The target was a Fur family transcriptional regulator from Mycobacterium interjectum.

Target sequence: MPSVARYAERLRSADLRVTRPRIAVLHSVHLNPHADTETIIEAVRACLPDVSRQAVYDILHALTDVGLLRRVQPPGSVARYETRVGDNHHHMVCRSCGAIADVDCAVGASPCLT

Starting nanobody, numbered sequentially along the chain: QVQLQESGGGLVQAGGSLRLSCAASGSLDFVLRMGWYRQAPGKQRELVAAIDDDGSTAYANSVKGRFTISRDNAANTVYLQMNSLKPEDTAVYYCNVEAFPDGDELQDYWGQGTQVTVSS

This is the structural model for those sequences.
């Protein structure tokens, strides 16, 4: 589990000021990969009750714009977020259920083949 | 309203040891990183060692194997054990603390500096 210092380093590397709400969003997405916006808002507000829903939306957009998060929105589904793909993960969408699965390049297997 | 109390500097012969300490007090909510920077006359201030909230450390290459950083989170105190000191270690050493005081934004705090002089 990344520490607060690791999240702070990611924010600094992207020329962003280090703030508690930004760290909370990064941490929430780390703990809930492929979570939708509502799930992330609930997780952030559990730790920081004074943070508005709009602030979380703005942070998600800003972190996506700088490449710390990746936004994925399958057709007919809600937007979902994951930490930046800097490793060998790949994403597959199950045509039957709409689930998003990570595929390691070394393994190549996916529960929902396309 | 954050205060840093530095101690442990002084004059020592080459090959000797010193231990620096820095205690942070005041309106601090969470201390993220504590560390030491140094500045020799005519040189830029440089990182010597830092230690994060999770215990992860970073050292300048010039001090690796000779200096050891540690922290006491309960006392918000950072220590620098300096062994095998060399004349080129002569500098003013500054404590640096990164913390959330009372608010959402991370802040930097700096000590007044303590002189370390290593004679040959």
């Amino acid at each position: 589990m990344p520490s607060v210092a690791r999240y702070a380093e990611r924010l600094r590397s992207a020329d962003l000021r280090v703030t508690r709400p930004r760290i909370a969003v990064l941490h929430s997405v780390h703990l809930n990969p492929h979570a939708d916006t509502e799930t992330i808002i609930e997780a952030v507000r559990a730790c920081l009750p004074d943070v508005s829903r709009q602030a979380v939306y703005d942070i998600l957009h800003a972190l996506t714009d700088v490449g710390l998060l990746r936004r994925v929105q399958p057709p007919g589904s809600v937007a979902r977020y994951e930490t930046r793909v800097g490793d060998n993960h790949h994403h597959m969408v199950c045509r039957s259920c709409g689930a998003i699965a990570d595929v390691d390049c070394a393994v190549g297997a996916s529960p929902c083949l396309t | 309203q954050v205060q840093l109390q530095e101690s442990g500097g002084g004059l020592v012969q080459a090959g000797g040891s010193l231990r620096l300490s820095c205690a942070a007090s005041g309106s601090l909510d969470f201390v993220l990183r504590m560390g030491w920077y140094r500045q020799a006359p005519g040189k830029q201030r440089e990182l010597v060692a830092a230690i994060d909230d999770d215990g992860s450390t970073a050292y300048a290459n010039s001090v690796k194997g000779r200096f050891t950083i540690s922290r006491d989170n309960a006392a918000n105190t950072v220590y620098l054990q300096m062994n095998s000191l060399k004349p080129e270690d002569t500098a003013v050493y500054y404590c640096n603390v990164e913390a959330f005081p009372d608010g959402d934004e991370l802040q930097d705090y700096w000590g007044q500096g303590t002189q370390v002089t290593v004679s040959s």

All structures and outcomes here were predicted by a model rather than measured, and real binding may differ.

## Trial 1: Asp53

The first swap was aspartate 53 to phenylalanine in CDR2, where the aspartate only grazed target Ser3, Val4 and Ala5. The variant underperformed the starting design in silico by a wide margin. The ring found no lasting partner, binder Asp54 lost its packing against target Ser3, and binder Phe30 reached target Ala106. These changes did not readily explain so large a penalty.

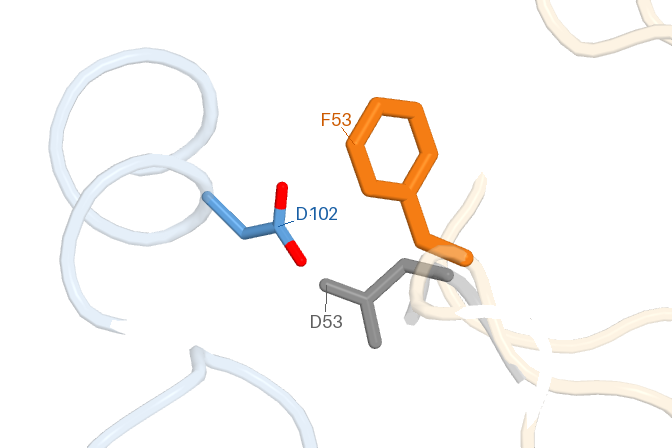
Aspartate 53 to phenylalanine near target Asp102, with the old side chain gray, the new one orange and target residues blue. Each close-up shows one of several predicted models, with close polar atoms joined by dashes; the text goes by what most predictions agree on, which may be fewer bonds.

## Trial 2: Asp54 and Asp104

Aspartate 54 to glutamine was combined with aspartate 104 to glutamate. Asp54 had hydrogen-bonded to target Ser3, while Asp104, in CDR3, lay against target Arg20 and Pro21 and shared a backbone hydrogen bond with Arg20. The pair was computed to be unfavorable. Gln54 lost the hydrogen bond; Glu104 kept its backbone bond but no longer packed against Arg20, and binder Gly103 lost its bond to that arginine. Either longer side chain may have fitted poorly.

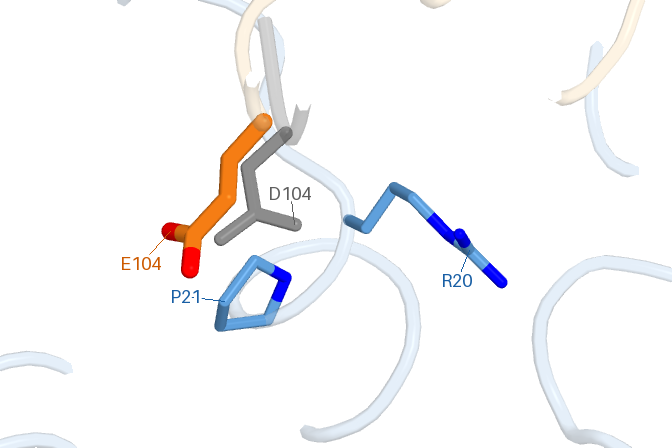
Aspartate 104 to glutamate, with target Arg20 and Pro21.

## Trial 3: Leu32

Leucine 32 to valine altered a CDR1 residue resting on target Val4 and Ala5. The swap was predicted to be beneficial, and this design became the parent, the basis for further swaps. Val32 kept both contacts, and binder Asp53 gained hydrogen bonds to the backbone of the same residues, although Asp54 lost its bond to target Ser3. The smaller side chain probably let the binder settle closer to this helix.

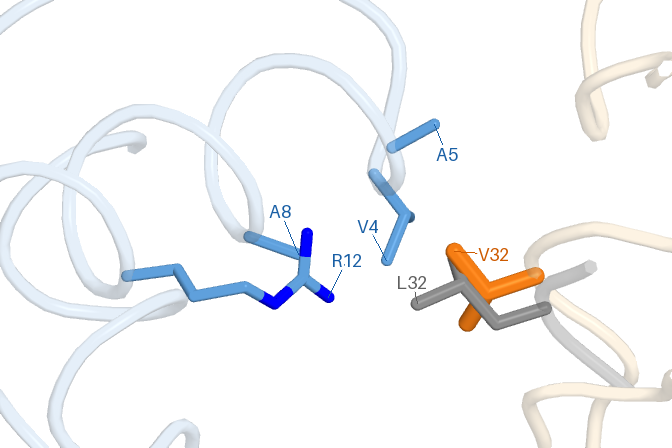
Leucine 32 to valine, with target Val4, Ala5, Ala8 and Arg12.

## Trial 4: Leu28

Leucine 28 to isoleucine changed a CDR1 residue with no persistent target contact. The effect was computed to be neutral, and the parent was retained. Isoleucine also stayed clear of the target, which likely made its different branching unimportant.

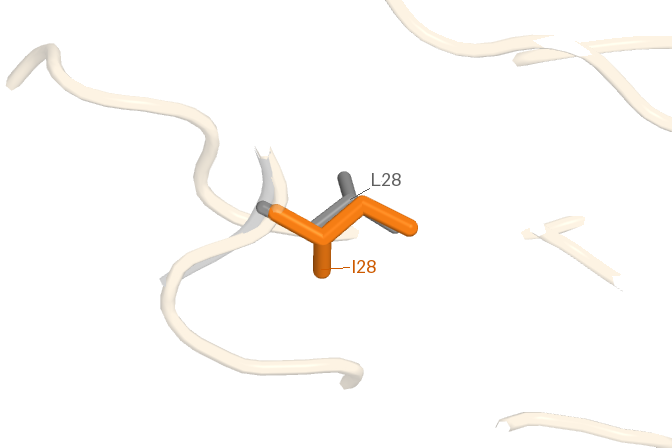
Leucine 28 to isoleucine, with no target residue close enough to show.

## Trial 5: Asp53

Aspartate 53 to phenylalanine was repeated in the Val32 parent, where the aspartate hydrogen-bonded to the backbone of target Val4 and Ala5. This variant performed about as well as the parent in silico and was not adopted. Phe53 held no contact, and binder Asp54 and Phe100 drew away from target Ser3 and Thr19, respectively. The contacts did not explain this tolerance, but the swap's cost apparently depended on residue 32.

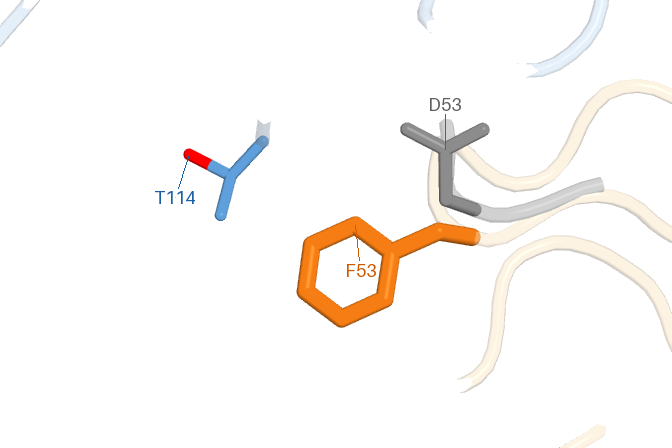
Aspartate 53 to phenylalanine, with target Thr114.

## Trial 6: Asp104

Aspartate 104 to glycine removed a side chain that lay against target Arg20 and Pro21 and, in this parent, formed a salt bridge with Arg20. The swap was predicted to be deleterious. The binder repositioned, Gly104 lost its hold on the target, and binder Pro101 and Gly103 lost their backbone hydrogen bonds to Arg20. Aspartate probably both complemented the arginine's charge and helped shape the loop.

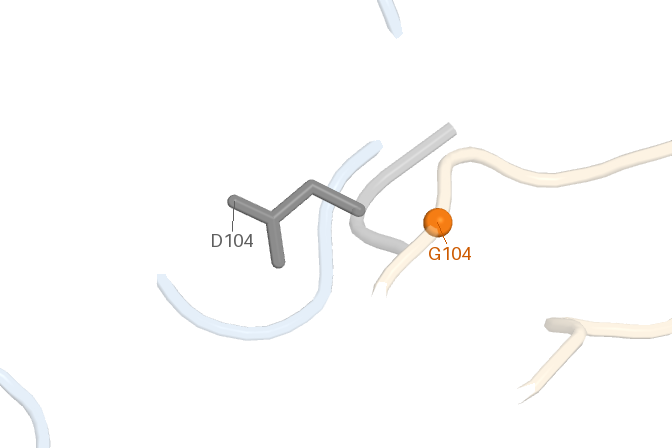
Aspartate 104 to glycine, with no target residue within drawing range.

## Trial 7: Ser56 and Phe100

Serine 56 to aspartate accompanied phenylalanine 100 to tryptophan. Ser56 had no regular partner, whereas Phe100 sat against target Thr19, Arg20 and Ile23. Together they were computed to be strongly unfavorable. Asp56 remained unengaged, and Trp100 exchanged Thr19 for target Val4. Binder Asp53 lost its bond to Val4, while Pro101 and Asp104 each lost a contact with Arg20. The larger ring may have crowded the site, though its effect was not isolated.

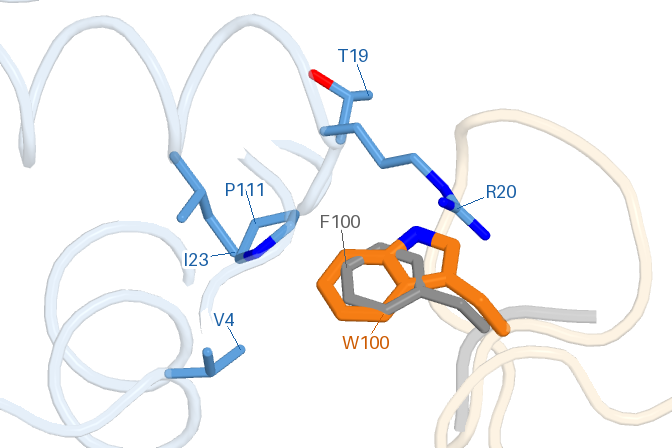
Phenylalanine 100 to tryptophan, with target Val4, Thr19, Arg20 and Ile23.

## Trial 8: Asp53

Aspartate 53 to asparagine removed the charge from the residue bonded to the backbone of target Val4 and Ala5. The variant underperformed the parent in silico. Asn53 kept only the Ala5 bond, while binder Asp54 regained its bond to target Ser3. A carboxylate may suit the exposed backbone amides at a helix start better, but this was an incomplete explanation, since phenylalanine had been tolerated in the same parent.

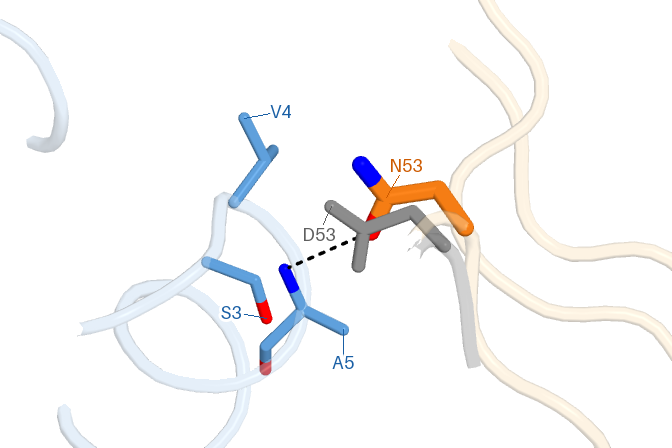
Aspartate 53 to asparagine, with target Ser3, Val4 and Ala5.

## Trial 9: Asp52 and Asp104

This trial paired aspartate 52 to threonine with aspartate 104 to proline. Asp52 had touched target Ala5, and Asp104 had engaged target Arg20 and Pro21. The prediction was unfavorable. Thr52 still met Ala5, but Pro104 retained only the backbone bond to Arg20, and binder Pro101 lost its own. The missing salt bridge and packing were plausible causes, although threonine could have contributed.

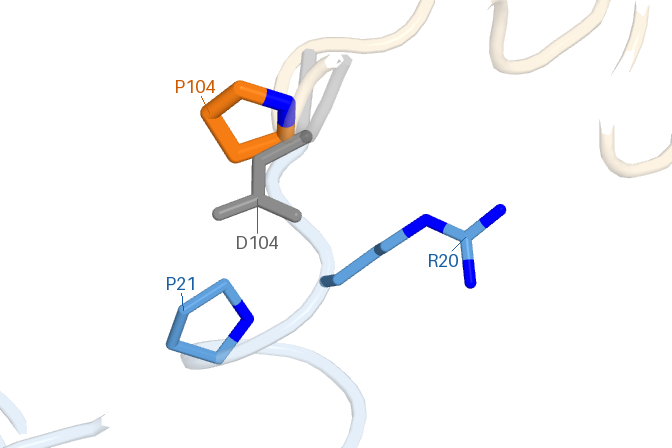
Aspartate 104 to proline, with target Arg20 and Pro21.

## Trial 10: Ser56 and Leu106

Serine 56 to aspartate was tested with leucine 106 to alanine. The serine was unengaged; the leucine rested on target Val18 and shared a backbone hydrogen bond with it. The combination was predicted to be deleterious. Asp56 gained a salt bridge with target Arg6 and Ala106 kept both Val18 interactions, but binder Pro101 lost its bond to target Arg20. Reduced hydrophobic burial or an unwelcome charge at 56 could each have been responsible.

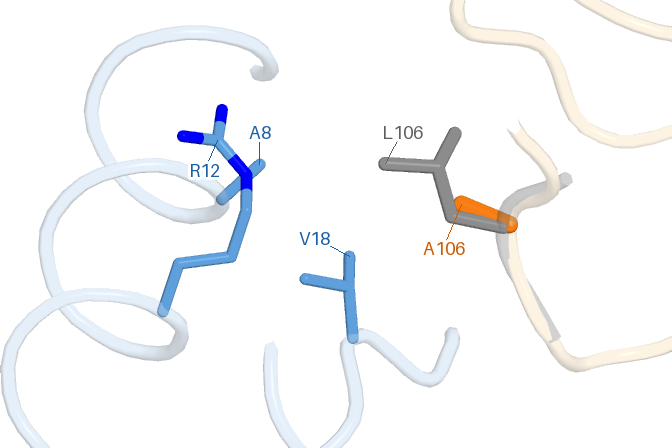
Leucine 106 to alanine, with target Ala8, Arg12 and Val18.

## Trial 11: Val31 and Asp52

The swaps were valine 31 to isoleucine, at a position without stable target contact, and aspartate 52 to isoleucine, beside target Ala5. The computed outcome was essentially unchanged, so neither was kept. Ile31 remained unengaged, Ile52 still touched Ala5, and binder Asp53 added a hydrogen bond to target Ser3. Position 52 appeared not to need a charge.

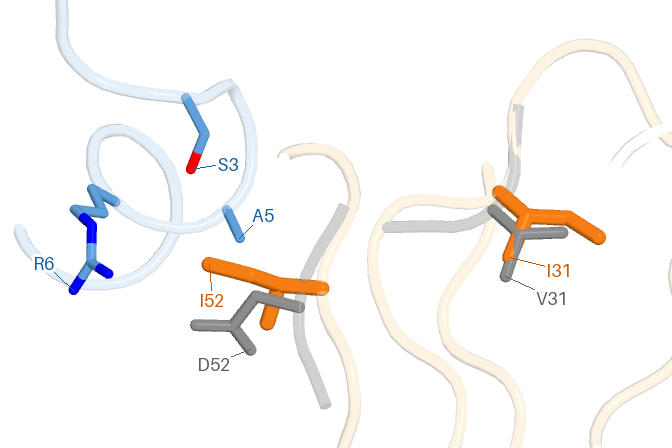
Aspartate 52 to isoleucine and valine 31 to isoleucine, with target Ser3, Ala5 and Arg6.

## Trial 12: Phe100 and Asp104

Phenylalanine 100 to tyrosine and aspartate 104 to asparagine altered two residues touching target Arg20, the former also meeting target Thr19 and Ile23. This design greatly underperformed the parent in silico. Tyr100 retained only Arg20, Asn104 lost the salt bridge, and binder Pro101 lost its hydrogen bond. A hydroxyl near nonpolar Ile23 and the missing charge were both possible liabilities.

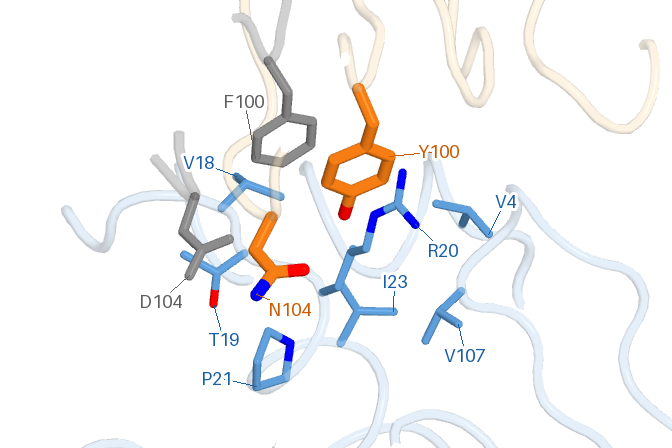
Phenylalanine 100 to tyrosine and aspartate 104 to asparagine, with target Thr19, Arg20, Pro21 and Ile23.

## Trial 13: Val32

Valine 32 to isoleucine added a carbon to the side chain facing target Val4 and Ala5. It was computed to be unfavorable. The contacts were unchanged, but valine had now outperformed both leucine and isoleucine, suggesting that space here was limited.

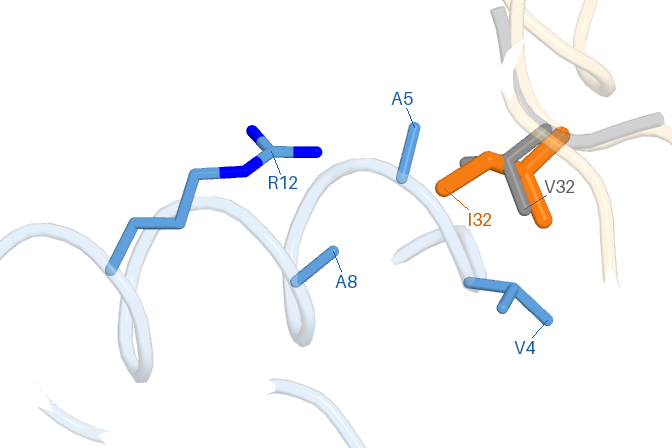
Valine 32 to isoleucine, with target Val4, Ala5, Ala8 and Arg12.

## Trial 14: Ser56

Serine 56 to alanine removed a CDR2 hydroxyl with no consistent target partner. The swap was predicted to be neutral, and the parent stood. Alanine was equally unengaged, so the hydroxyl seemed dispensable.

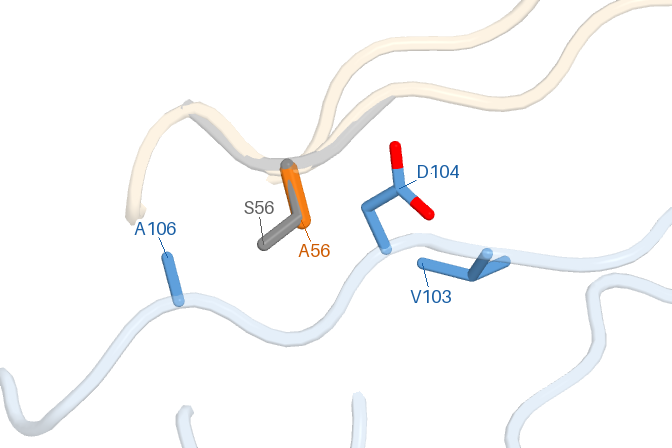
Serine 56 to alanine, with target Val103, Asp104 and Ala106.

## Trial 15: Phe100

Phenylalanine 100 to serine replaced the ring lying against target Thr19, Arg20 and Ile23. The swap was predicted to be severely deleterious. The binder could no longer be placed reliably on the target, suggesting that the ring was a central hydrophobic anchor that a small polar residue could not replace.

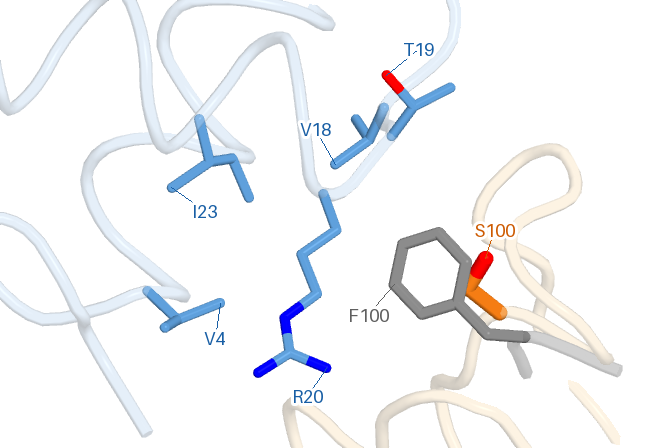
Phenylalanine 100 to serine, with target Val4, Thr19, Arg20 and Ile23.

## Trial 16: Phe30 and Asp53

Phenylalanine 30 to leucine was joined by aspartate 53 to arginine. Both original residues touched target Val4, and Asp53 also bonded to the Val4 and Ala5 backbone. The pair underperformed in silico. Leu30 left Val4 and merely brushed target Ala106, while Arg53 found no partner. Lost aromatic packing or a positive charge near the helix start may have accounted for the decline.

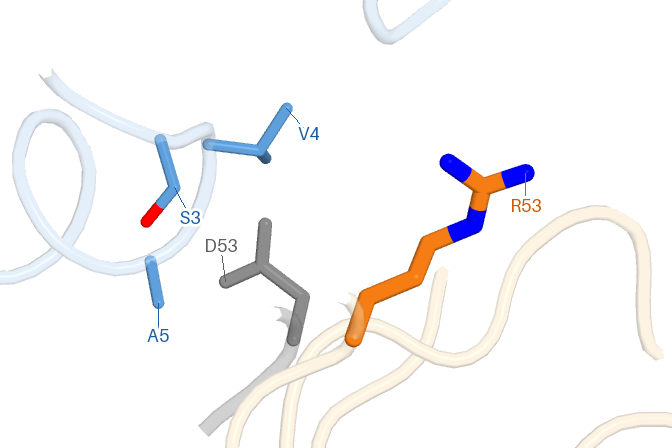
Aspartate 53 to arginine, with target Ser3, Val4 and Ala5.

## Trial 17: Pro101 and Asp108

Proline 101 to valine was combined with aspartate 108 to glutamate in CDR3. The Pro101 backbone had hydrogen-bonded to target Arg20, while Asp108 lacked a regular partner. The variant outperformed the parent in silico and replaced it. Neither new residue maintained a target contact; the binder moved somewhat, and its Asp29 stopped packing against Arg20. The contacts did not explain the gain, which might have reflected a changed loop conformation and could not be assigned to either swap.

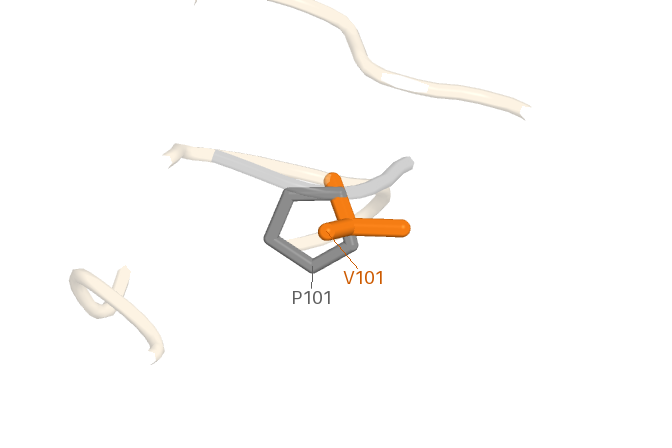
Proline 101 to valine, with no target residue near enough to appear.

## Trial 18: Asp52 and Ser56

Aspartate 52 to isoleucine, beside target Ala5, was tested with serine 56 to glycine, at an unengaged position. The pair was computed to be neutral and was not carried forward. In a displaced binding pose, Ile52 kept the Ala5 contact, binder Asp53 gained a bond to target Ser3, and binder Arg33 lost a salt bridge with target Glu9. These changes may have offset each other.

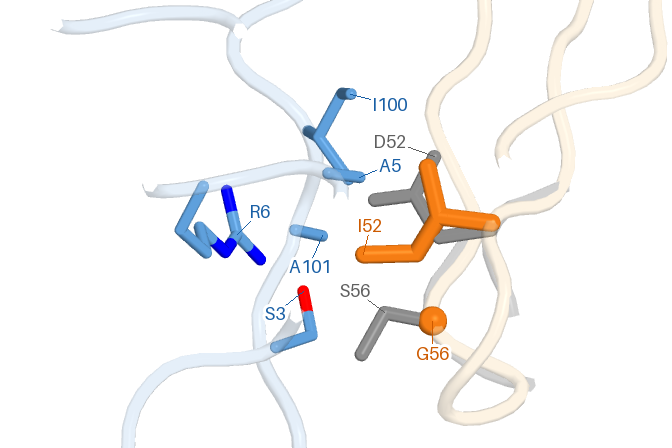
Aspartate 52 to isoleucine and serine 56 to glycine, with target Ser3, Ala5 and Arg6.

## Final design and target preferences

The best design came from trial 17 and carried leucine 32 to valine, proline 101 to valine and aspartate 108 to glutamate. It far outperformed the starting nanobody in silico, with a confidently predicted interface.

Final sequence: QVQLQESGGGLVQAGGSLRLSCAASGSLDFVVRMGWYRQAPGKQRELVAAIDDDGSTAYANSVKGRFTISRDNAANTVYLQMNSLKPEDTAVYYCNVEAFVDGDELQEYWGQGTQVTVSS

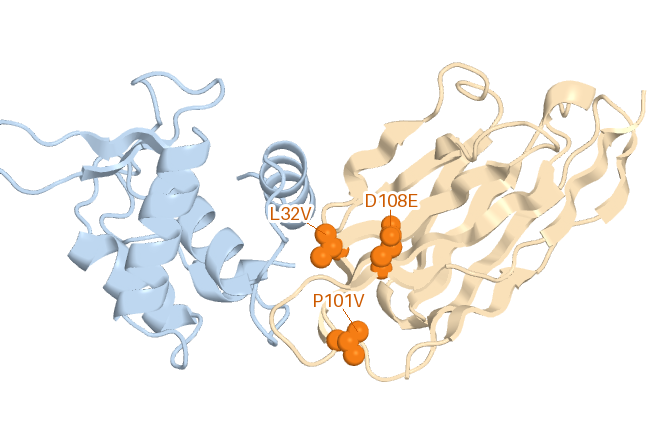
The final complex, with the target pale blue, the binder pale orange and side chains that differ from the start as orange spheres.

The predictions favored a binder that gripped two neighboring patches. At target Arg17 to Ile23, they favored phenylalanine at binder position 100 and aspartate at 104, with backbone hydrogen bonds from Gly103 and Asp104 to Arg20 and from Leu106 to Val18. Binder Asp29, Glu98 and Glu105 formed salt bridges with target Arg20, Arg12 and Arg17, respectively, though they were never varied.

At the helix beginning near target Val4, the predictions favored a compact valine at binder position 32. Phe30 and Asp53 completed this patch, although the need for aspartate depended on context. Binder positions 28, 31, 52 and 56 tolerated some swaps without gain.

The predictions argued against larger aliphatic residues at 32, asparagine at 53, serine at 100 and glycine at 104. Every other replacement of Phe100 or Asp104, and aspartate at 56, also appeared only in underperforming designs, though always alongside another swap.